The binder covers the C-terminal helix of UPF0235 protein GX774_09790, a bacterial protein, along with a neighboring strand and nearby loops. It is an antibody Fv. All structures and outcomes here are computed, not measured, and real binding may differ.

Target sequence: MKRNVHKPADGAATALLRVRVQPRASRSEITGWREGVLQVRLTAPPVEGAANAACTELLADTLKVAKSAITLVAGAKAREKSFRITGLTQAEAERRLNLILG

Starting Fv: VH: QVQLVQSGAEVKKPGSSVKVSCKASGGSLDDYAISWVRQAPGQGLEWMGGILPILDYTNYAQKFQGRVTITADESTSTAYMELSSLRSEDTAVYYCARDMRYYSESYGRHAWTMDIWGQGTTVTVSS VL: QSALTQPASVSASPGQSITISCTGTSSDVEYGYFFSWYQQHPGKAPKLLIFDVSKRPSGVSHRFSGSKSGNTASLTISGLQAEDEADYYCSSKGIQFRQVFGTGTKVTVL

Here is the predicted structure of the unmutated complex.
Amino acid sequence: MKRNVHKPADGAATALLRVRVQPRASRSEITGWREGVLQVRLTAPPVEGAANAACTELLADTLKVAKSAITLVAGAKAREKSFRITGLTQAEAERRLNLILG
Amino acid sequence: QVQLVQSGAEVKKPGSSVKVSCKASGGSLDDYAISWVRQAPGQGLEWMGGILPILDYTNYAQKFQGRVTITADESTSTAYMELSSLRSEDTAVYYCARDMRYYSESYGRHAWTMDIWGQGTTVTVSS
Amino acid sequence: QSALTQPASVSASPGQSITISCTGTSSDVEYGYFFSWYQQHPGKAPKLLIFDVSKRPSGVSHRFSGSKSGNTASLTISGLQAEDEADYYCSSKGIQFRQVFGTGTKVTVL
Repeated sequence: MKRNVHKPADGAATALLRVRVQPRASRSEITGWREGVLQVRLTAPPVEGAANAACTELLADTLKVAKSAITLVAGAKAREKSFRITGLTQAEAERRLNLILG
Repeated sequence: QVQLVQSGAEVKKPGSSVKVSCKASGGSLDDYAISWVRQAPGQGLEWMGGILPILDYTNYAQKFQGRVTITADESTSTAYMELSSLRSEDTAVYYCARDMRYYSESYGRHAWTMDIWGQGTTVTVSS
Repeated sequence: QSALTQPASVSASPGQSITISCTGTSSDVEYGYFFSWYQQHPGKAPKLLIFDVSKRPSGVSHRFSGSKSGNTASLTISGLQAEDEADYYCSSKGIQFRQVFGTGTKVTVL
């Protein structure tokens, strides 16, 4: 068990991530930032429920939080979506992403 | 200063698995990634995958997805690579390498480079 | 994942300079920016020579220099010496912390 990944962030902290989704990709992965928006490729088809669920799972796996900590708050039918992450500050969520992305 | 010391050579039969260890001495695995790179006889270097231990986050090359598992134990400063369903073409020298994270001022972003390499572990797969 | 393309071999006499090219064609802009170079003598692990296109780690001779133009990186070895006879690999960052190696170049000192 990794100490930093599993250490609770500041109690009831939340983060908000703006995400742009590209469906029907060869792999599901986070590819980088573009103008403050997290770029995400998904293998899932461009069907609302499938893409939203796949993105939630990818974010949870990447940020090492439970799927239930991630809530889609905008863009259910759009490529650009917003997700709220419970249990991480904005700074900590971005730090984890940047360690992976560069 | 920091050294990566790998486990010894292995001879394996097709269909079996191999698990190679890579221990960091003289430092910790904290903000470093650990990559695994193999080299078949007479061939070039091939990146297999890596782990960022502080986040327990792995990346695998598509070719090895499903057969390779990379793990790390921060308490012992040791990374592991396990390759399953071995075939004769998996005969190679397997290297671990520490990925140093650096900031490129000219590009304004961080990147990774393999600054310290283990001595290599020869794995021979034969019937 | 595509390898970066390098010439298979380059040879020159002691004291001469050689240049090894490394070209990527990926749409991922990261192939065009974060080049590294490694030297590998027979039977030994690779050793980092150059990172971030042109930076030398401590202990690497000033005879090794790196540059790039577009998606092509170049390693130059000036004042070629017998110990420079080795295999040379470029690499570049893929997405996240993935790495992509070049095809490798054997340098022969005549």

Binder residues are marked HC (heavy chain) or LC (light chain), and unmarked residues are the target's. Numbering runs sequentially along each chain. Each candidate is built on and compared with the incumbent, the best design so far.

## Candidate 1

Problem: HC I54 in CDR-H2 grazes V5 and L99, while HC A111 in CDR-H3 has no steady contact. Is HC I54V+A111I a predicted gain or loss?

Solution: A large loss. HC V54 grazes only L99, and HC I111 makes no steady contact. LC E30 gains a salt bridge to R27 but nears the like-charged E29, and HC R101 loses its hydrogen bond to the N98 backbone. Neither substitution can be singled out.

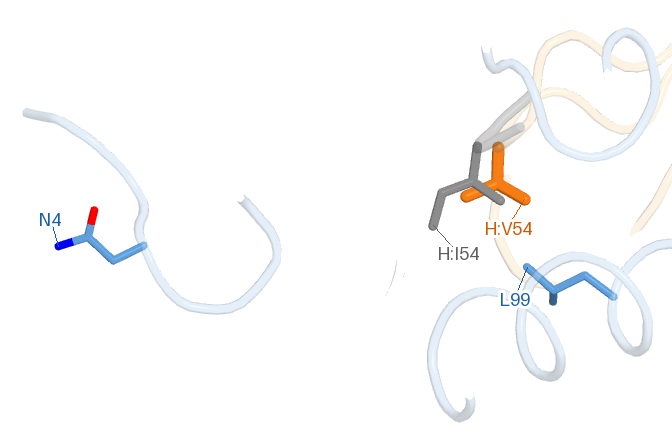
HC I54V near N4 and L99, with the old side chain gray, the new one orange and target residues blue. Here and below, any dashes link polar atoms that lie close in one sampled model; only those that persist from model to model count as bonds in the text.

## Candidate 2

Problem: HC P53 has no steady contact, and HC I54 lightly touches V5 and L99. Does HC P53E+I54F enhance predicted binding?

Solution: No, it is greatly diminished, and the complex cannot be placed reliably. Adjacent additions of charge and bulk may disturb CDR-H2.

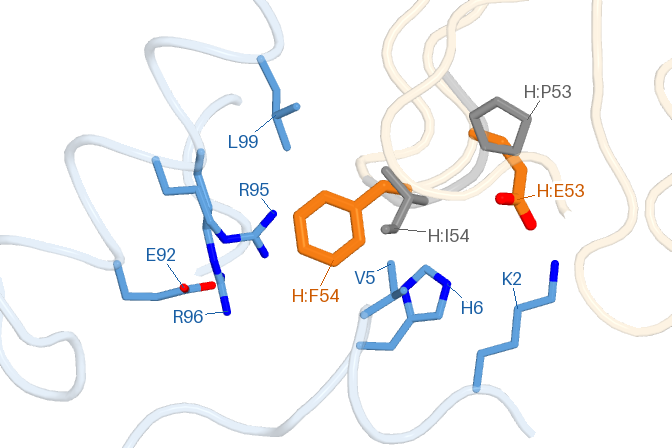
HC P53E+I54F near V5, R96 and L99.

## Candidate 3

Problem: HC L55 rests against V5, R96, L99 and I100. LC R98 in CDR-L3 forms a salt bridge with E29 and lies against the like-charged R27. Can HC L55N + LC R98N be adopted without losing binding?

Solution: No, predicted binding drops sharply, leaving the pose uncertain. Removing either the hydrophobic side chain or the charge could be responsible.

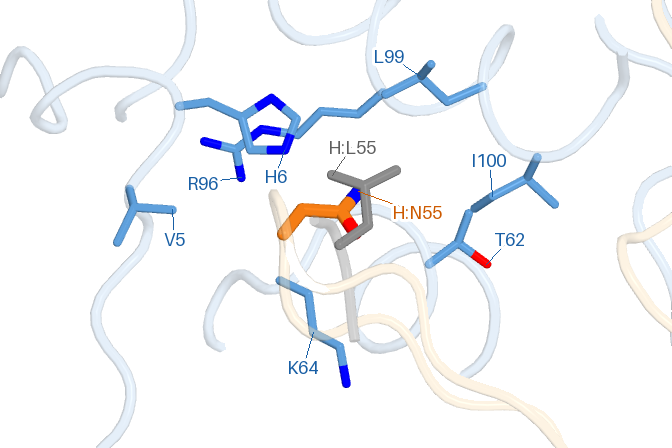
HC L55N near V5, R96, L99 and I100.

## Candidate 4

Problem: HC R109 brushes G102. LC Q96 hydrogen-bonds to the I30 backbone and leans on I100. Is HC R109V + LC Q96F a gain or a loss?

Solution: A large predicted loss, with no dependable pose. Phenylalanine cannot replace glutamine's hydrogen bond, which may contribute.

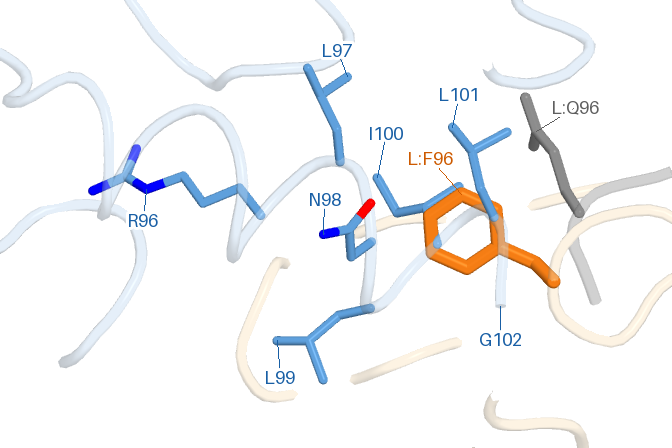
LC Q96F laid onto the incumbent's pose, near L99, I100 and L101.

## Candidate 5

Problem: HC D56 has a backbone hydrogen bond with K64, and HC W112 skims L99 and I100. Does HC D56Y+W112D enhance predicted binding?

Solution: No, it falls steeply, and no trustworthy complex emerges. A carboxylate probably suits those hydrophobic helix residues poorly, though either substitution could matter.

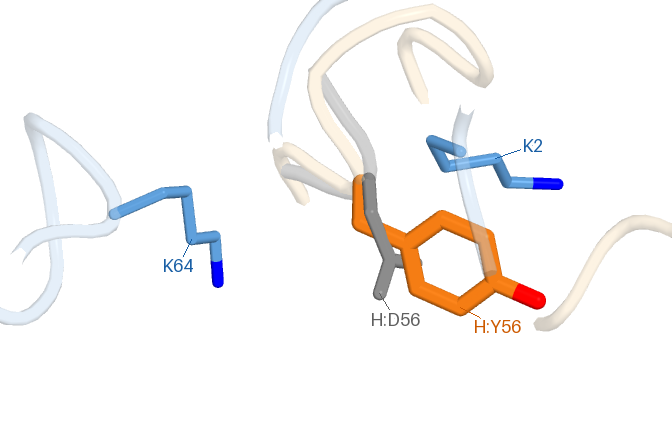
HC D56Y laid onto the incumbent's pose, near K2 and K64.

## Candidate 6

Problem: HC L52 sits against L99 and I100, and HC D56 bonds with K64. Would HC L52W+D56G preserve binding?

Solution: No, a large drop is predicted, and the docking is unresolved. Tryptophan may crowd the helix, or glycine may loosen the loop.

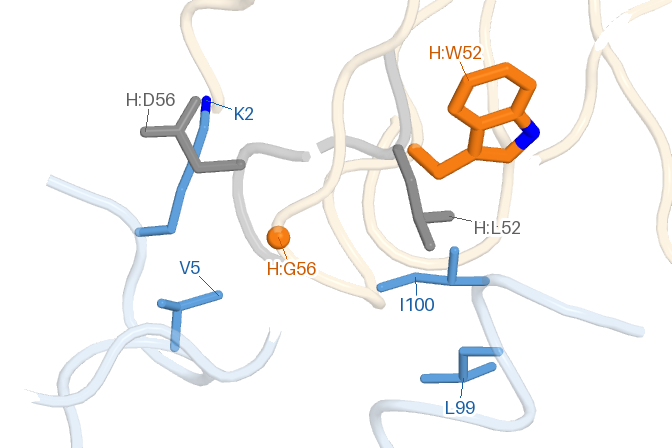
HC L52W+D56G laid onto the incumbent's pose, near L99 and I100.

## Candidate 7

Problem: HC P53 makes no lasting target contact. Is HC P53I a gain or a loss?

Solution: A predicted gain, and it becomes the incumbent. HC I53 also lacks steady contact, but HC Q65 now hydrogen-bonds to R27 and HC R109 to the L101 backbone, while HC L55 leaves V5. Replacing the rigid proline may let the loop settle differently.

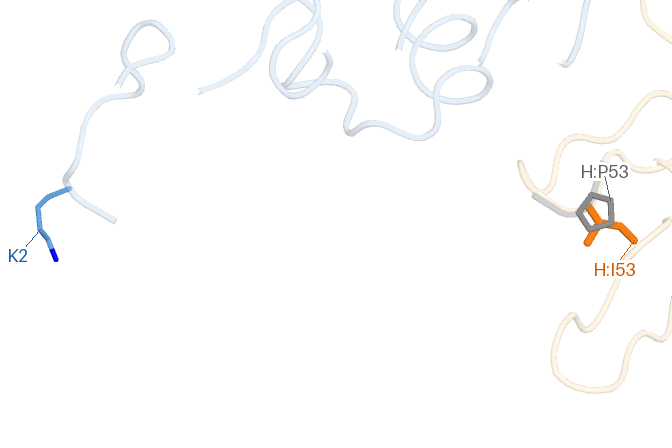
HC P53I near K2.

## Candidate 8

Problem: HC A111 has no steady hold on the target. Does HC A111I alone enhance predicted binding?

Solution: No, it is much diminished. HC I111 gains no contact, and both newly acquired hydrogen bonds disappear. The branched side chain may displace CDR-H3.

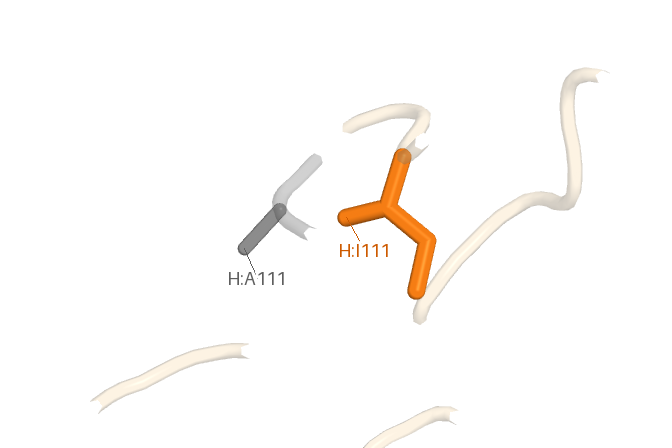
HC A111I, with no target residue close enough to draw.

## Candidate 9

Problem: HC L52 meets L99 and I100, and LC R98 pairs with E29 near R27. Can HC L52F + LC R98T be made without sacrificing binding?

Solution: No, predicted binding falls far, with no clear pose. Added bulk against the helix and the missing positive charge are both plausible causes.

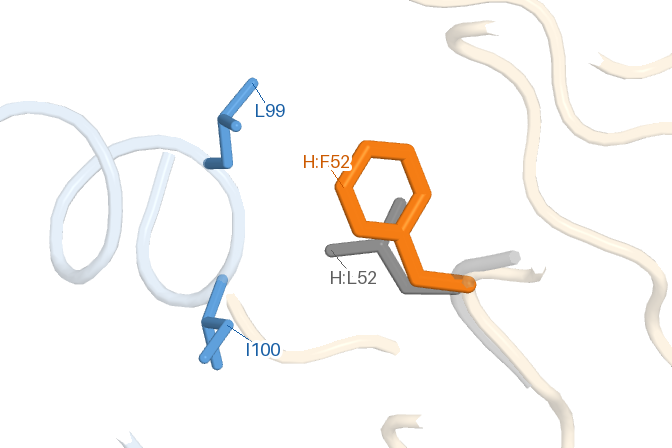
HC L52F laid onto the incumbent's pose, near L99 and I100.

## Candidate 10

Problem: HC L52 contacts L99 and I100, and HC R109 hydrogen-bonds to the L101 backbone. Is HC L52T+R109Q a gain or a loss?

Solution: A predicted loss. HC T52 only grazes L99, HC Q109 has no steady contact, and HC Y60 and HC Q65 lose their bonds to R27. Both replacements may be too short to reach their partners.

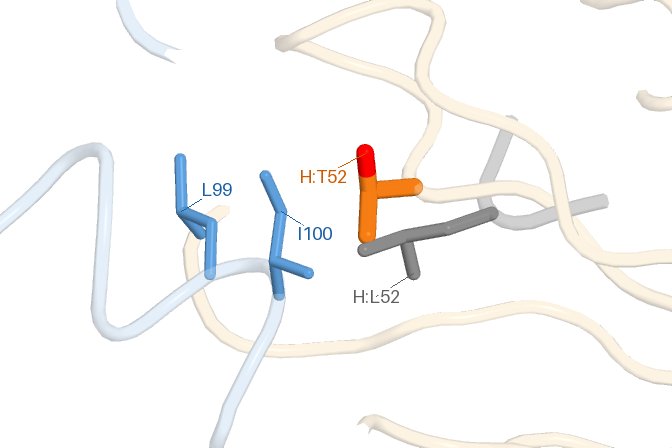
HC L52T near L99 and I100.

## Candidate 11

Problem: HC I54 just brushes L99. Does HC I54V enhance predicted binding?

Solution: No, it is essentially unaltered, and the incumbent stays. HC V54 lightly touches V5 and L99, so the missing carbon seems unimportant. This points to HC A111I as the problem in candidate 1.

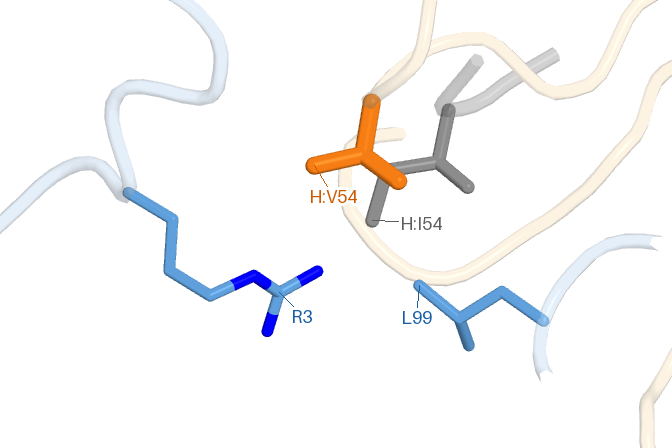
HC I54V near R3 and L99.

## Candidate 12

Problem: LC R98 makes a salt bridge with E29, close to the positive R27. Would LC R98Y keep binding intact?

Solution: No, a severe drop is expected, and the Fv cannot be positioned with confidence. This lone substitution suggests that pairing with E29 outweighs repulsion from R27.

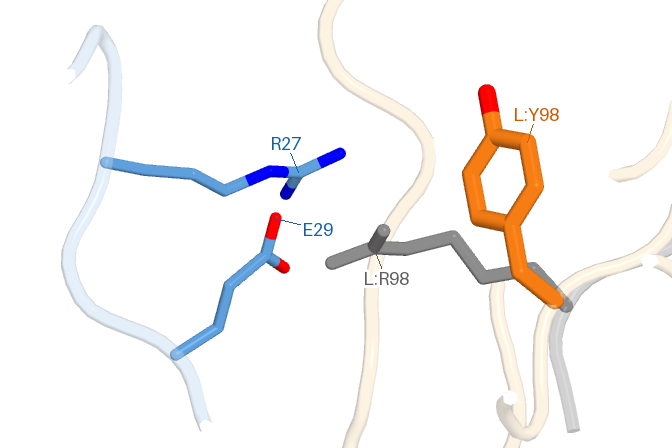
LC R98Y laid onto the incumbent's pose, near R27 and E29.

## Candidate 13

Problem: HC D56 bonds with K64. HC R101 hydrogen-bonds to the N98 backbone and lies against L99. Is HC D56E+R101G a gain or a loss?

Solution: A large predicted loss, without a reliable pose. Glutamate retains the charge, whereas glycine removes a whole contacting side chain, but their effects cannot be separated.

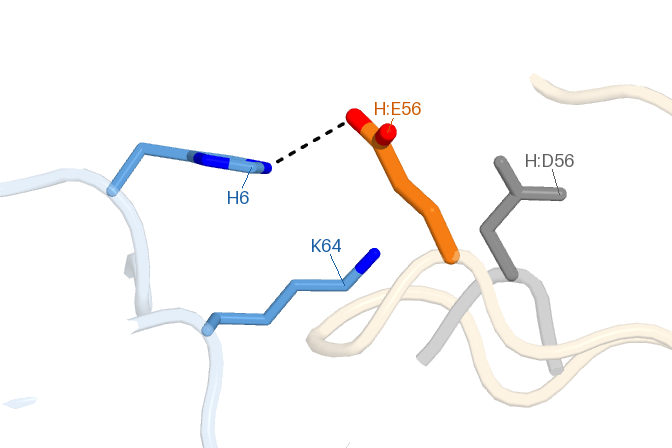
HC D56E near H6 and K64.

## Candidate 14

Problem: HC L55 nestles against R96, L99 and I100, and LC R98 pairs with E29. Does HC L55F + LC R98P enhance predicted binding?

Solution: No, it is sharply diminished, and the arrangement is uncertain. Losing the arginine could suffice, so this says little about phenylalanine.

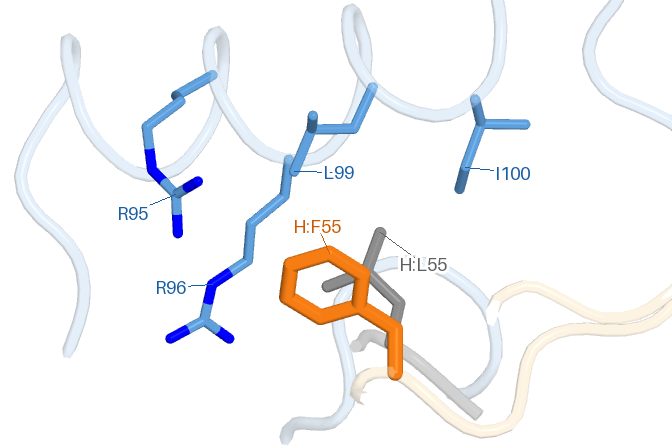
HC L55F laid onto the incumbent's pose, near R96, L99 and I100.

## Candidate 15

Problem: HC L55 covers R96, L99 and I100, and HC R109 bonds to the L101 backbone. Can HC L55I+R109K be adopted without losing binding?

Solution: No, predicted binding drops greatly. HC I55 keeps the same partners, while HC K109 rests on G102 without the hydrogen bond. LC Q96 gains contact with E29 and I30, but HC L52 leaves L99, and HC Y60 and HC Q65 release R27. Even these conservative changes seem to shift the fit.

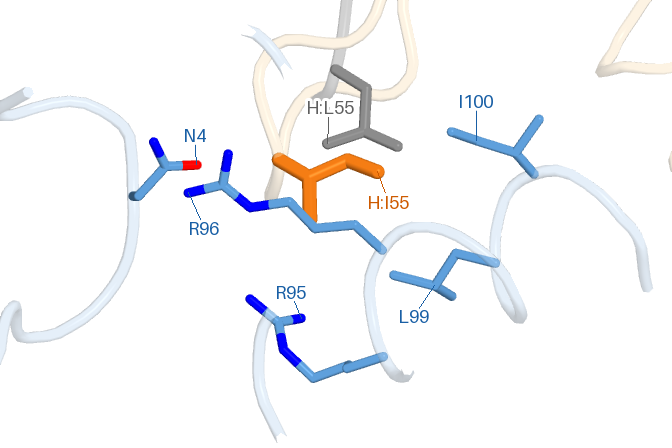
HC L55I near R96, L99 and I100.

## Candidate 16

Problem: HC I54 grazes L99, and HC W112 now lies across L99, I100, L101 and G102. Is HC I54V+W112Y a gain or a loss?

Solution: A predicted gain, and both substitutions enter the incumbent. HC V54 brushes R3 and L99. HC Y112 hydrogen-bonds to the L99 backbone and rests on G102, although HC L52 leaves L99 and HC R101 and HC R109 lose their bonds to N98 and L101. Since HC I54V alone is neutral, tyrosine probably supplies the benefit, its hydroxyl suiting exposed carbonyls at the helix end.

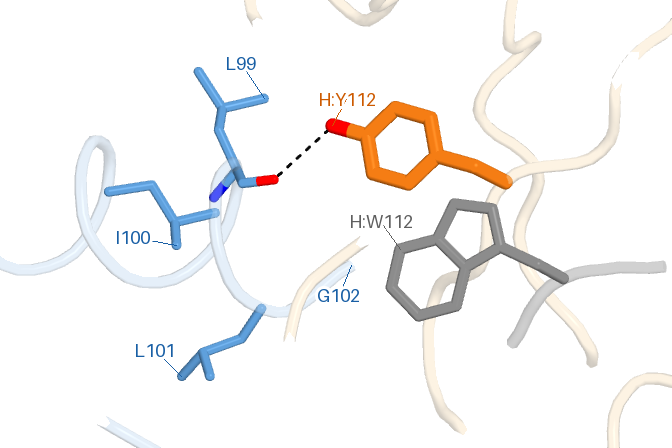
HC W112Y near L99, I100, L101 and G102.

## Candidate 17

Problem: LC I95 in CDR-L3 leans on the strand at T31. Does LC I95P enhance predicted binding?

Solution: No, it is greatly diminished. LC P95 touches both E29 and T31, and LC E30 gains a salt bridge with R41 but approaches E29, while HC Y60 loses its bond to R27. Proline may distort the loop, though the contacts do not clearly explain so large a drop.

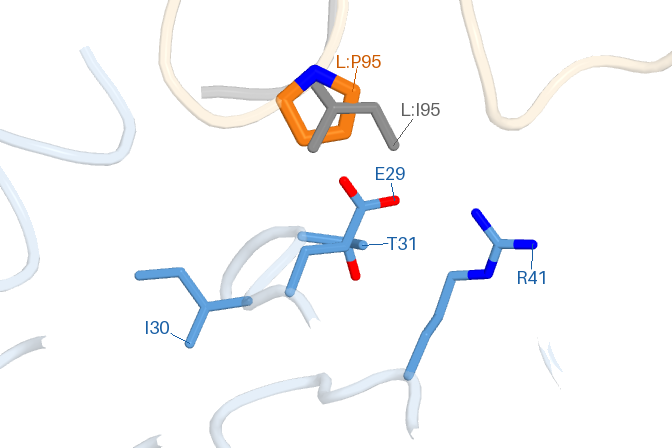
LC I95P near E29, I30, T31 and R41.

## Candidate 18

Problem: HC A111 now lightly touches G102. Would HC A111I preserve binding in this setting?

Solution: No, predicted binding drops. HC I111 still only grazes G102, and LC K93 loses its hydrogen bond to the L101 backbone. Again, bulk here seems to disturb neighboring contacts.

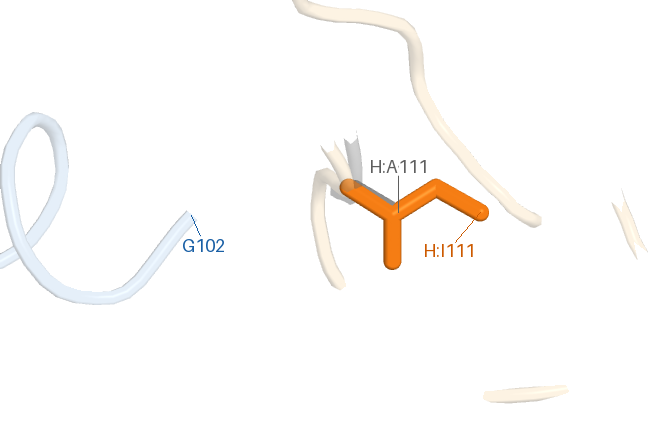
HC A111I near G102.

## What the target wants

Candidate 16, carrying HC P53I+I54V+W112Y, is the best design overall, with a confidently modelled interface and better predicted binding than the start.

Final Fv: VH: QVQLVQSGAEVKKPGSSVKVSCKASGGSLDDYAISWVRQAPGQGLEWMGGILIVLDYTNYAQKFQGRVTITADESTSTAYMELSSLRSEDTAVYYCARDMRYYSESYGRHAYTMDIWGQGTTVTVSS VL: QSALTQPASVSASPGQSITISCTGTSSDVEYGYFFSWYQQHPGKAPKLLIFDVSKRPSGVSHRFSGSKSGNTASLTISGLQAEDEADYYCSSKGIQFRQVFGTGTKVTVL

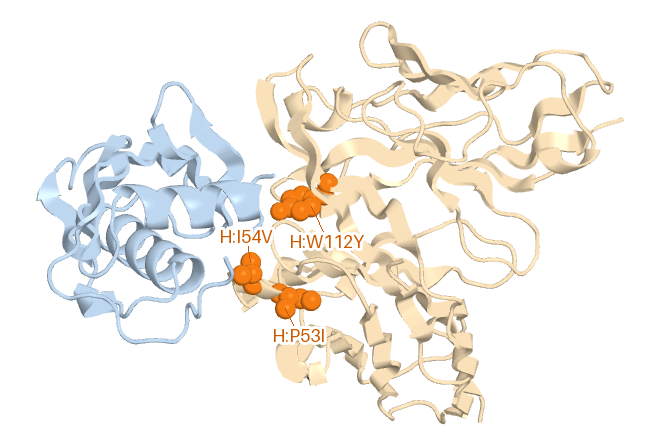
The final complex, with the target pale blue, the binder pale orange and the substituted side chains as orange spheres.

The predictions favor hydrophobic cover over L99 and I100, supplied by HC L52, HC L55 and HC Y57. Both leucines are worth keeping, as is HC D56 beside K64, although all three are only tested in paired substitutions.

The exposed backbone at the helix end favors hydrogen-bond partners: HC Y112 for L99, LC F97's backbone for I100, LC K93 for L101 and HC R101 for G102. Along the strand, the favored residues are the positive LC R98 opposite E29, the polar LC Q96 at the I30 backbone and the aliphatic LC I95 against T31. Framework residues HC Y60 and HC Q62 hold R27.

Positions with little direct contact matter too. The predictions prefer isoleucine to proline at HC 53, accept valine at HC 54 and favor a small residue at HC 111. They argue against isoleucine at HC 111, proline at LC 95 and giving up the arginine at LC 98.